# Mutating a minibinder against a Bacteroidota lumazine synthase

The target is 6,7-dimethyl-8-ribityllumazine synthase from Bacteroidota: MSTTNLSNYDPTTIPDATGKRVALVVSEWNDQVTNSMAQGAIDTLKEYGVREEDLLVEYVPGSFELIYGCNRMLQTEELDAILAIGCIVQGETPHFDYLSQAVAVNLGKLNADTIDVPIIFGVLTTNTMEQATDRSGGKHGNKGIEAAVTALKLIGRFGK

The starting design is a 75-residue minibinder: DEEYERDAYHLKRAIRKLARVIAMYKAAKDSGSDSDENESLKRILIKSIERVLRIVAIYAEKLGPDFVIEVIKSV

A model of the two together, with the target as the first chain:
């Protein structure tokens, strides 16, 4: 049994994010999982000072479109971070490994090509839907919360 | 109204970011280094300058040039 909980973090290490602007790009595929991750991320960001009007949420049909959505937000909005939120479950598509790798590699390329806006990989890639549910607010925590904490740390360490 | 003030706030942030990224580029250029790492950094900084300029242009169109000039003077 995994001992890792995605929502387990030390609150005293999280910098204040008042005045910061964050975008979430959320895949509609497996929406009960992705909406739960997005809500966890939103709640966490608000807890540390991000105002509701500075949280931009954009929806895309599926996880491959996360690449387009993140790039569009990066190119058109003044942001401090972008969270890519998605869920890819083996058996939901016949090309699980291909899709998962394509999304991870191309979001990584977007992230590497920016100096000022980190792009956070909040994409679950699981063998079963139960594993995804467990990691989107279930017994293993919430990947969306983990992604938000990562964004907050990066904004505090490298942002202005 | 609130939308105008929010756009103005984000424009000011974008202009300050532009100034900072330009300063970073100048520092990398003036370092005299011709390493692969420094050339890669300069390329990324140029892309960032172009992106932030585009964002400034978007807000300038919405808010008008007189306001943009006023914001630049305040930065």
């Amino acid at each position: 049994m995994s001992t890792t909980n995605l929502s387990n973090y030390d609150p005293t290490t999280i910098p204040d994010a008042t005045g910061k602007r964050v975008a979430l790009v959320v895949s509609e595929w497996n929406d009960q999982v992705t909406n739960s991750m997005a809500q966890g991320a939103i709640d966490t960001l608000k807890e540390y000072g991000v105002r509701e009007e500075d949280l931009l949420v954009e929806y895309v049909p599926g996880s491959f479109e996360l690449i387009y959505g993140c790039n569009r937000m990066l190119q058109t909005e003044e942001l401090d971070a972008i969270l890519a939120i998605g869920c890819i479950v083996q058996g939901e598509t016949p090309h699980f490994d291909y899709l998962s790798q394509a999304v991870a590699v191309n979001l990584g390329k977007l992230n590497a090509d920016t100096i000022d806006v980190p792009i956070i990989f909040g994409v679950l890639t699981t063998n079963t839907m139960e594993q995804a549910t467990d990691r989107s607010g279930g017994k293993h925590g919430n990947k969306g919360i983990e992604a938000a904490v990562t964004a907050l740390k990066l904004i505090g360490r490298f942002g202005k | 109204d609130e939308e105008y003030e929010r756009d103005a706030y984000h424009l000011k942030r974008a202009i300050r970011k532009l100034a900072r990224v330009i300063a970073m580029y100048k520092a990398a250029k003036d370092s005299g280094s011709d390493s692969d790492e420094n050339e890669s950094l300069k390329r990324i900084l140029i892309k960032s300058i172009e992106r932030v300029l585009r964002i400034v242009a978007i807000y300038a169109e919405k808010l008008g040039p007189d306001f943009v000039i006023e914001v630049i003077k305040s930065v």

The site is mostly loops and rich in acidic side chains. From the binder's first helix, Arg13 and Lys17 reach target Glu78, Asp80 and Asp116, while His10 meets target Arg21. The second helix lies against target Leu74, Gln75, Glu78 and Ile115.

All structures and mutation effects here are computed predictions, not measurements. Each mutant is made from the best binder so far, called the parent.

1. What does Ser48→Asn do on the second helix? It comes out ahead in the prediction and becomes the parent. Serine only grazes target Ile115 and Asp116, whereas asparagine hydrogen-bonds to the backbone of target Asp113 and Ile115 and rests against Thr114 and Ile115. The longer amide apparently spans the gap to this loop.

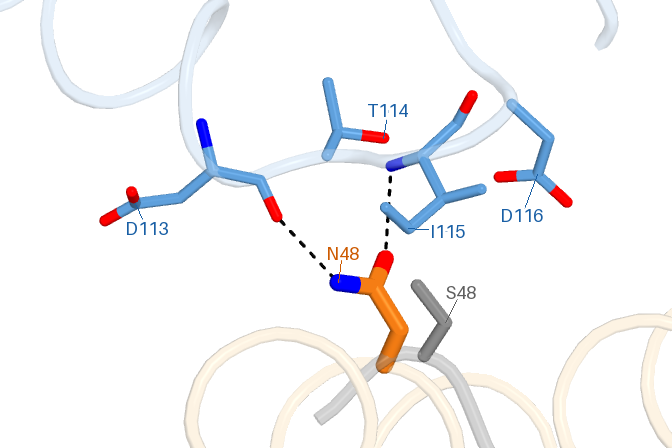
Ser48→Asn beside target Asp113 to Asp116, with the old side chain gray, the new one orange and target residues blue. Only one of the repeated predictions is pictured each time, with dashes for its possible hydrogen bonds; the text follows the consensus of the predictions, so the two can differ.

2. How does Arg13→His with Arg51→Lys fare? It is a far poorer predicted binder, with no reliable placement on the target. In the parent, Arg13 forms salt bridges with target Glu78 and Asp80, and Arg51 with target Asp116. Short, mostly neutral histidine probably cannot reproduce those first two bridges, though either mutation could contribute.

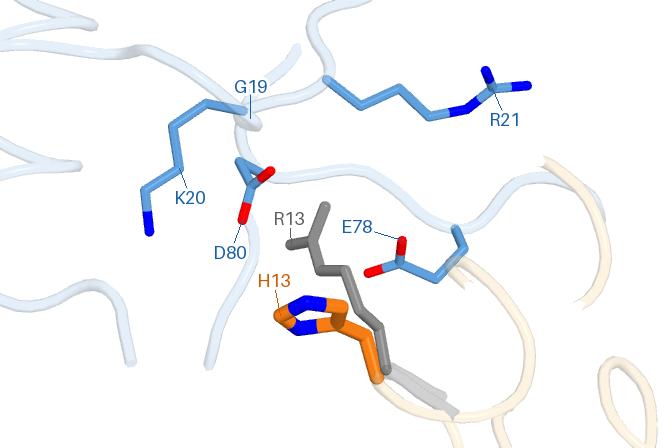
Arg13→His overlaid on the parent's pose, near target Arg21, Glu78 and Asp80.

3. What about Lys47→Arg with Arg51→Val? The predicted effect is negative. Both second-helix positions give up salt bridges, to target Asp113 and Asp116 respectively, although valine still touches target Gln75. Binder Lys17 loses its bridges too, and a new one from binder Arg20 to target Asp116 seems insufficient compensation.

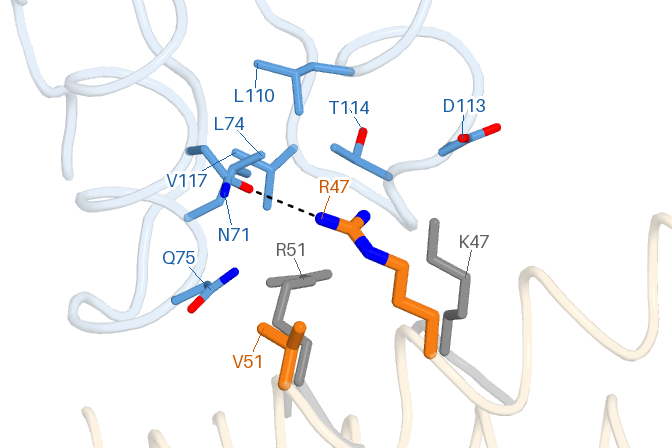
Lys47→Arg and Arg51→Val near target Asn71, Leu74, Gln75 and Asp113.

4. What happens with Arg6→Asn and Asn48→Lys? The mutant falls far behind in the prediction and cannot be placed with confidence. The parent's Arg6 hydrogen-bonds to the backbone of target Glu53, and its Asn48 to that of target Asp113 and Ile115, so the pair may loosen both helices at once.

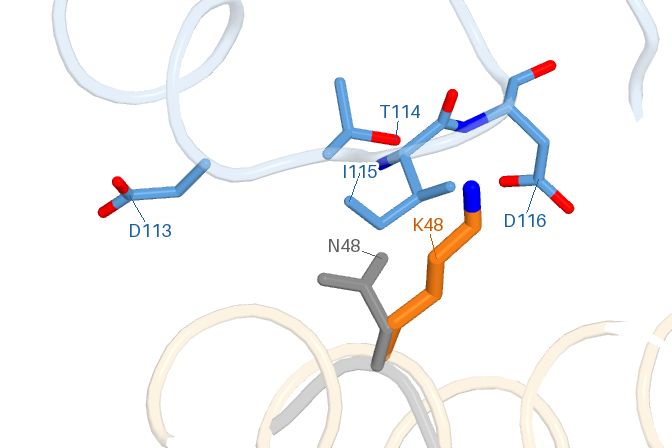
Asn48→Lys overlaid on the parent's pose, beside target Asp113 to Asp116.

5. Do Arg54→Leu and Tyr59→Asn make a difference? They are predicted to be neutral, and the parent stays. Leucine drops a hydrogen bond to target Gln75, while binder position 59 only skims the surface with either side chain. These second-helix contacts may matter little, or gains elsewhere may offset the loss.

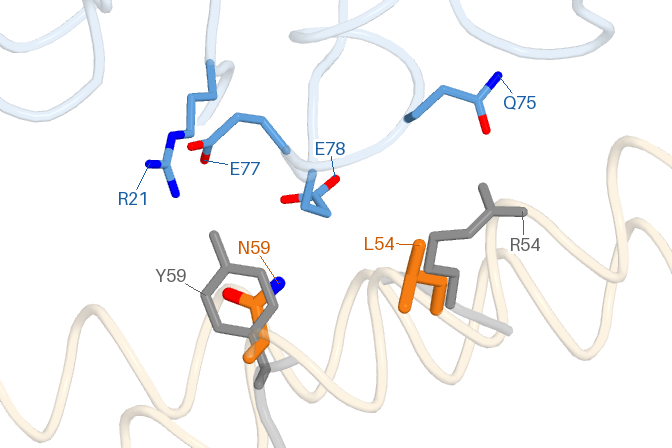
Arg54→Leu and Tyr59→Asn with target Arg21, Gln75, Glu77 and Glu78.

6. How does the first helix respond to His10→Gln and Arg13→Asn? The pair is predicted to be strongly deleterious, and the binding arrangement becomes uncertain. The parent's His10 hydrogen-bonds to target Arg21, and its Arg13 pairs with target Glu78 and Asp80. As in mutant 2, losing arginine's charge and reach is a plausible cause.

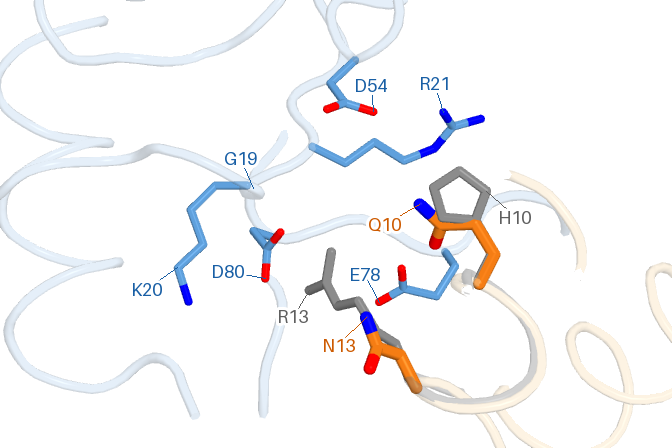
His10→Gln and Arg13→Asn overlaid on the parent's pose, near target Arg21, Asp54, Glu78 and Asp80.

7. What comes of Arg51→Ile with Ile55→Lys? The mutant is predicted to bind much more weakly, and no dependable complex emerges. The parent's Ile55 sits against target Gln75 through Glu78, where a flexible lysine may fit badly despite the nearby acids. Binder Arg51's salt bridge is removed too, so the cause is not isolated.

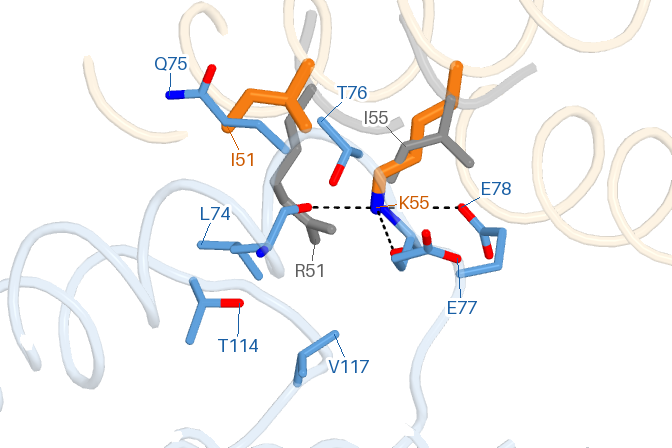
Arg51→Ile and Ile55→Lys along target Leu74 to Glu78.

8. Where do Asn48→His and Ile58→Leu lead? The predicted effect is strongly negative. Leucine keeps isoleucine's contact with target Thr76. Histidine gains a hydrogen bond to target Asp116 but gives up asparagine's bonds to the loop backbone, which may be the more valuable ones.

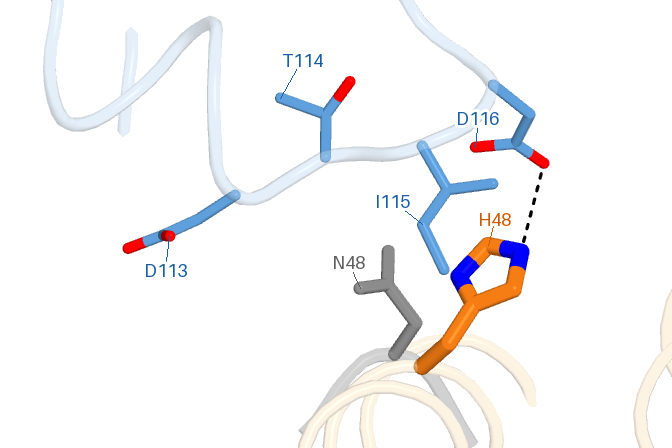
Asn48→His beside target Asp113, Thr114, Ile115 and Asp116.

9. What is the effect of Arg20→Met with Arg51→Glu? This is a much poorer predicted binder, whose position on the target is unresolved. The parent's arginines engage target Lys160 and Asp116, respectively. Removing two positive charges and adding a negative one probably suits this acidic surface badly.

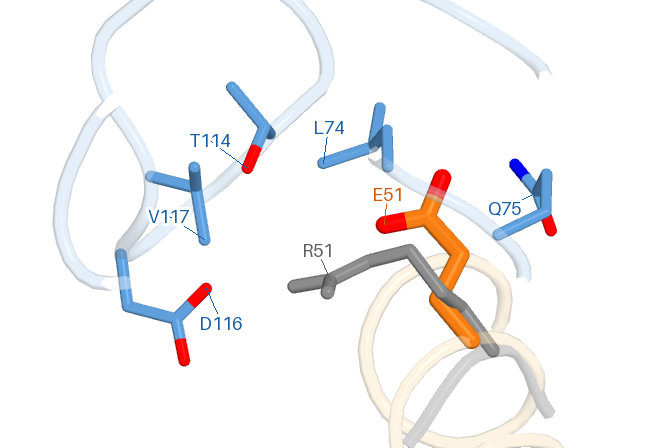
Arg51→Glu overlaid on the parent's pose, near target Leu74, Gln75 and Asp116.

10. And Asn48→His paired with Arg6→Thr? It comes out behind in the prediction. Threonine still touches target Glu53, and histidine target Ile115, but neither keeps its predecessor's hydrogen bonding to the target backbone. That loss may explain the drop, along with a broken salt bridge between binder Arg13 and target Glu78.

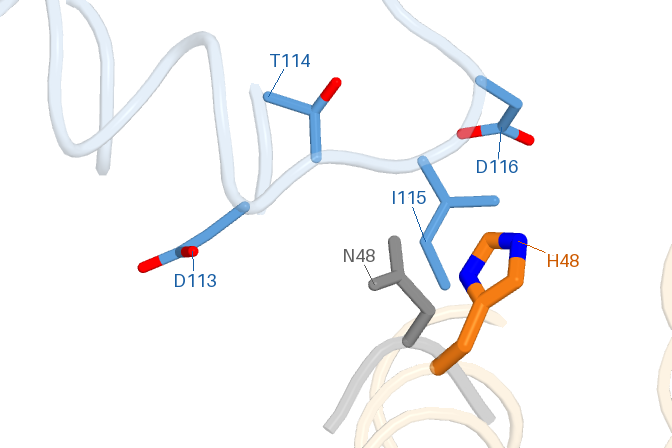
Asn48→His with target residues Asp113 to Asp116.

11. How do Ile44→Asp and Asn48→Gln compare with the parent? They are predicted to be highly deleterious. Isoleucine lies against target Asp113 and Ile115, whereas aspartate makes no lasting contact and may be repelled by the acidic loop. Glutamine, longer than asparagine, keeps the backbone bond to target Asp113 but misses the one to Ile115.

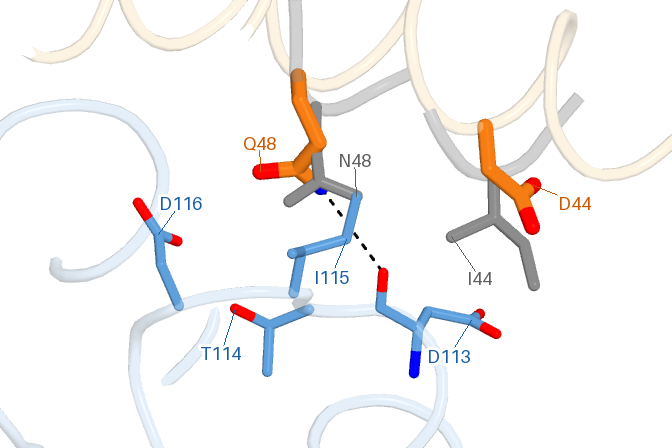
Ile44→Asp and Asn48→Gln beside target Asp113 to Asp116.

12. What follows from His10→Trp and Leu11→Ala? The mutant is predicted to bind more tightly, and both first-helix mutations carry forward. Tryptophan trades histidine's hydrogen bond to target Arg21 for broader packing across target Lys20, Arg21, Asp54 and Glu78. The larger ring plausibly helps, but alanine could act indirectly even though position 11 makes no persistent target contact.

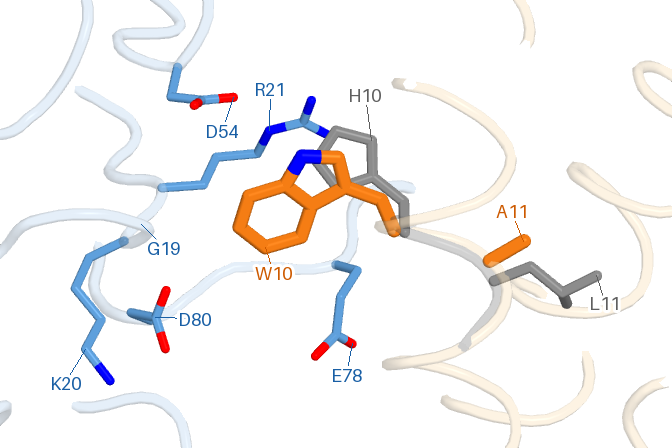
His10→Trp and Leu11→Ala, shown with target Lys20, Arg21, Asp54 and Glu78.

13. How does Asp1→Ser with Arg51→Asn turn out? The predicted effect is positive, making this the parent. Binder position 1 stays off the interface. Asparagine keeps contact with target Leu74 and Gln75 but loses the salt bridge to target Asp116, which binder Arg20 takes up. The contacts do not clearly explain the gain.

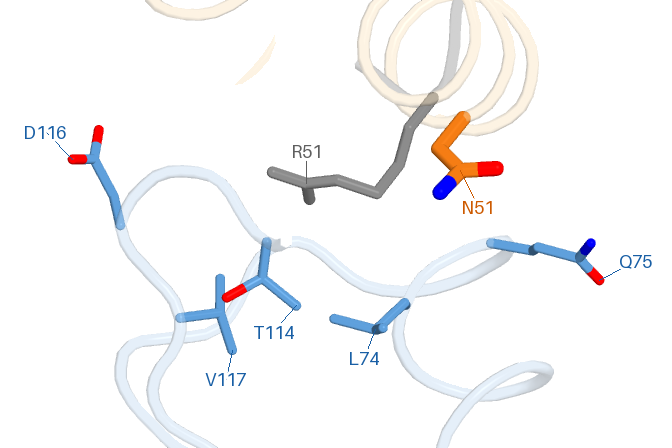
Arg51→Asn near target Leu74, Gln75 and Asp116.

14. What do Ile55→Asn and Tyr59→Phe bring? The mutant lands far behind in the prediction, without a convincing bound position. The parent's Tyr59 merely brushes target Arg21, while its Ile55 nestles against target Gln75 through Glu78. Losing that hydrophobic packing is the likelier explanation.

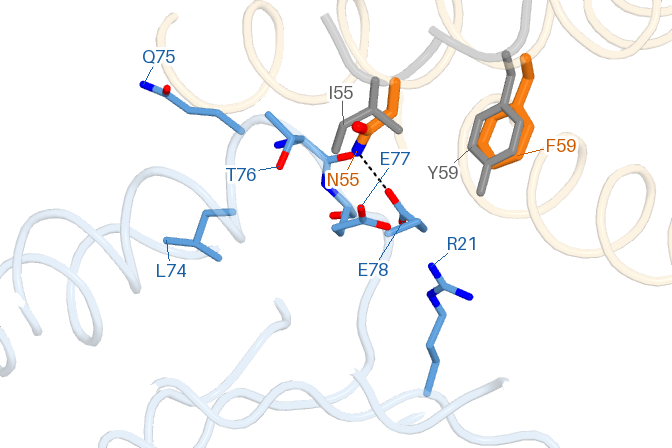
Ile55→Asn and Tyr59→Phe with target Arg21 and Leu74 to Glu78.

15. What about Val21→Phe and Val52→Lys, one on each helix? Together they are predicted to be beneficial, and both are kept. Phenylalanine extends valine's contact with target Ile115 to Asp116. Lysine replaces a valine that had no stable target contact and forms salt bridges with target Glu78 and Asp116, as binder Arg20 loses its bridge. Added packing and complementary charge may both contribute.

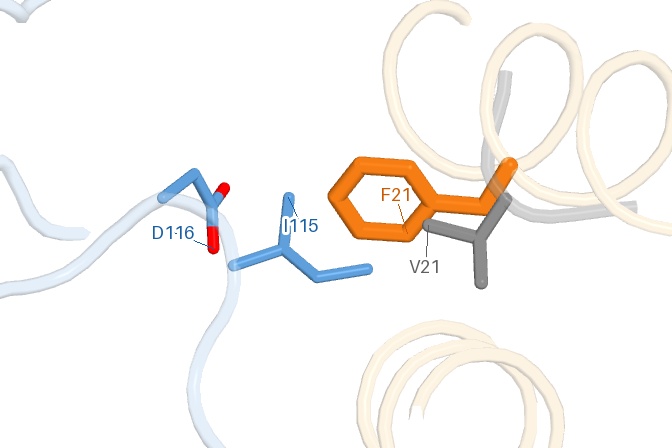
Val21→Phe beside target Ile115 and Asp116.

16. How does Ala14→Tyr with Ile55→Asp fare? It is predicted to bind far more weakly, with no trustworthy placement. Both original residues touch target Glu78. Tyrosine may crowd the space alanine occupies, while aspartate would put a negative charge beside target Glu77 and Glu78.

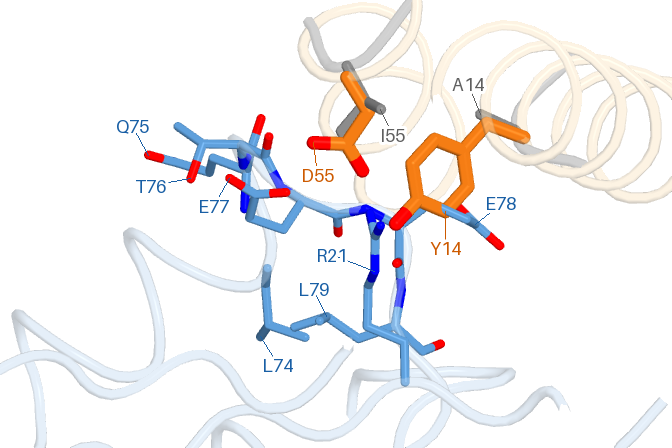
Ala14→Tyr and Ile55→Asp overlaid on the parent's pose, near target Arg21 and Leu74 to Leu79.

The best design overall is mutant 15, a far better predicted binder than the start, with a confidently modelled interface. It carries Asp1→Ser, His10→Trp, Leu11→Ala, Val21→Phe, Ser48→Asn, Arg51→Asn and Val52→Lys.

Its sequence is: SEEYERDAYWAKRAIRKLARFIAMYKAAKDSGSDSDENESLKRILIKNIENKLRIVAIYAEKLGPDFVIEVIKSV

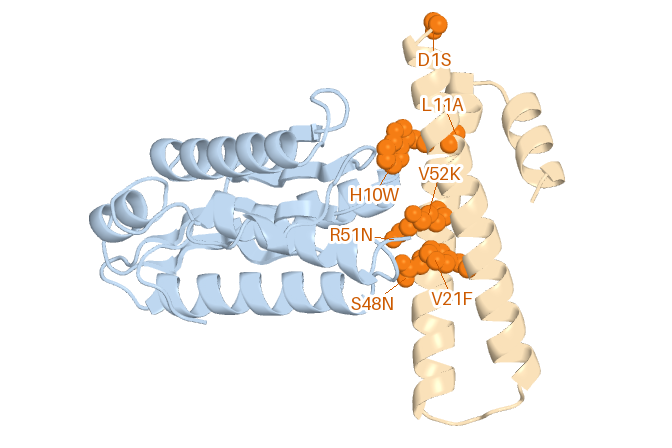
The final complex, with the target pale blue, the binder pale orange and side chains that differ from the start as orange spheres.

What does this target want from a binder? The predictions favor well-placed positive charge: binder Arg13, Lys17 and Lys52 facing target Glu78, Asp80 and Asp116, and binder Lys47 facing target Asp113. At binder position 48 they favor asparagine, which bonds to the target's loop backbone and is the only substitution tested alone. Binder position 51 can do without a charge, as asparagine serves there.

Around these polar contacts, the predictions favor hydrophobic packing: binder Trp10 against target Lys20 and Arg21, binder Phe21, Ile44 and Leu45 around target Ile115, and binder Ile55 along target Gln75 to Glu78.

The warnings all come from paired mutations, so they are less certain. In the binder, the predictions argue against short neutral replacements for Arg13, larger residues at 48, polar or charged residues at 55, acids at 44 or 51, and possibly bulk at 14.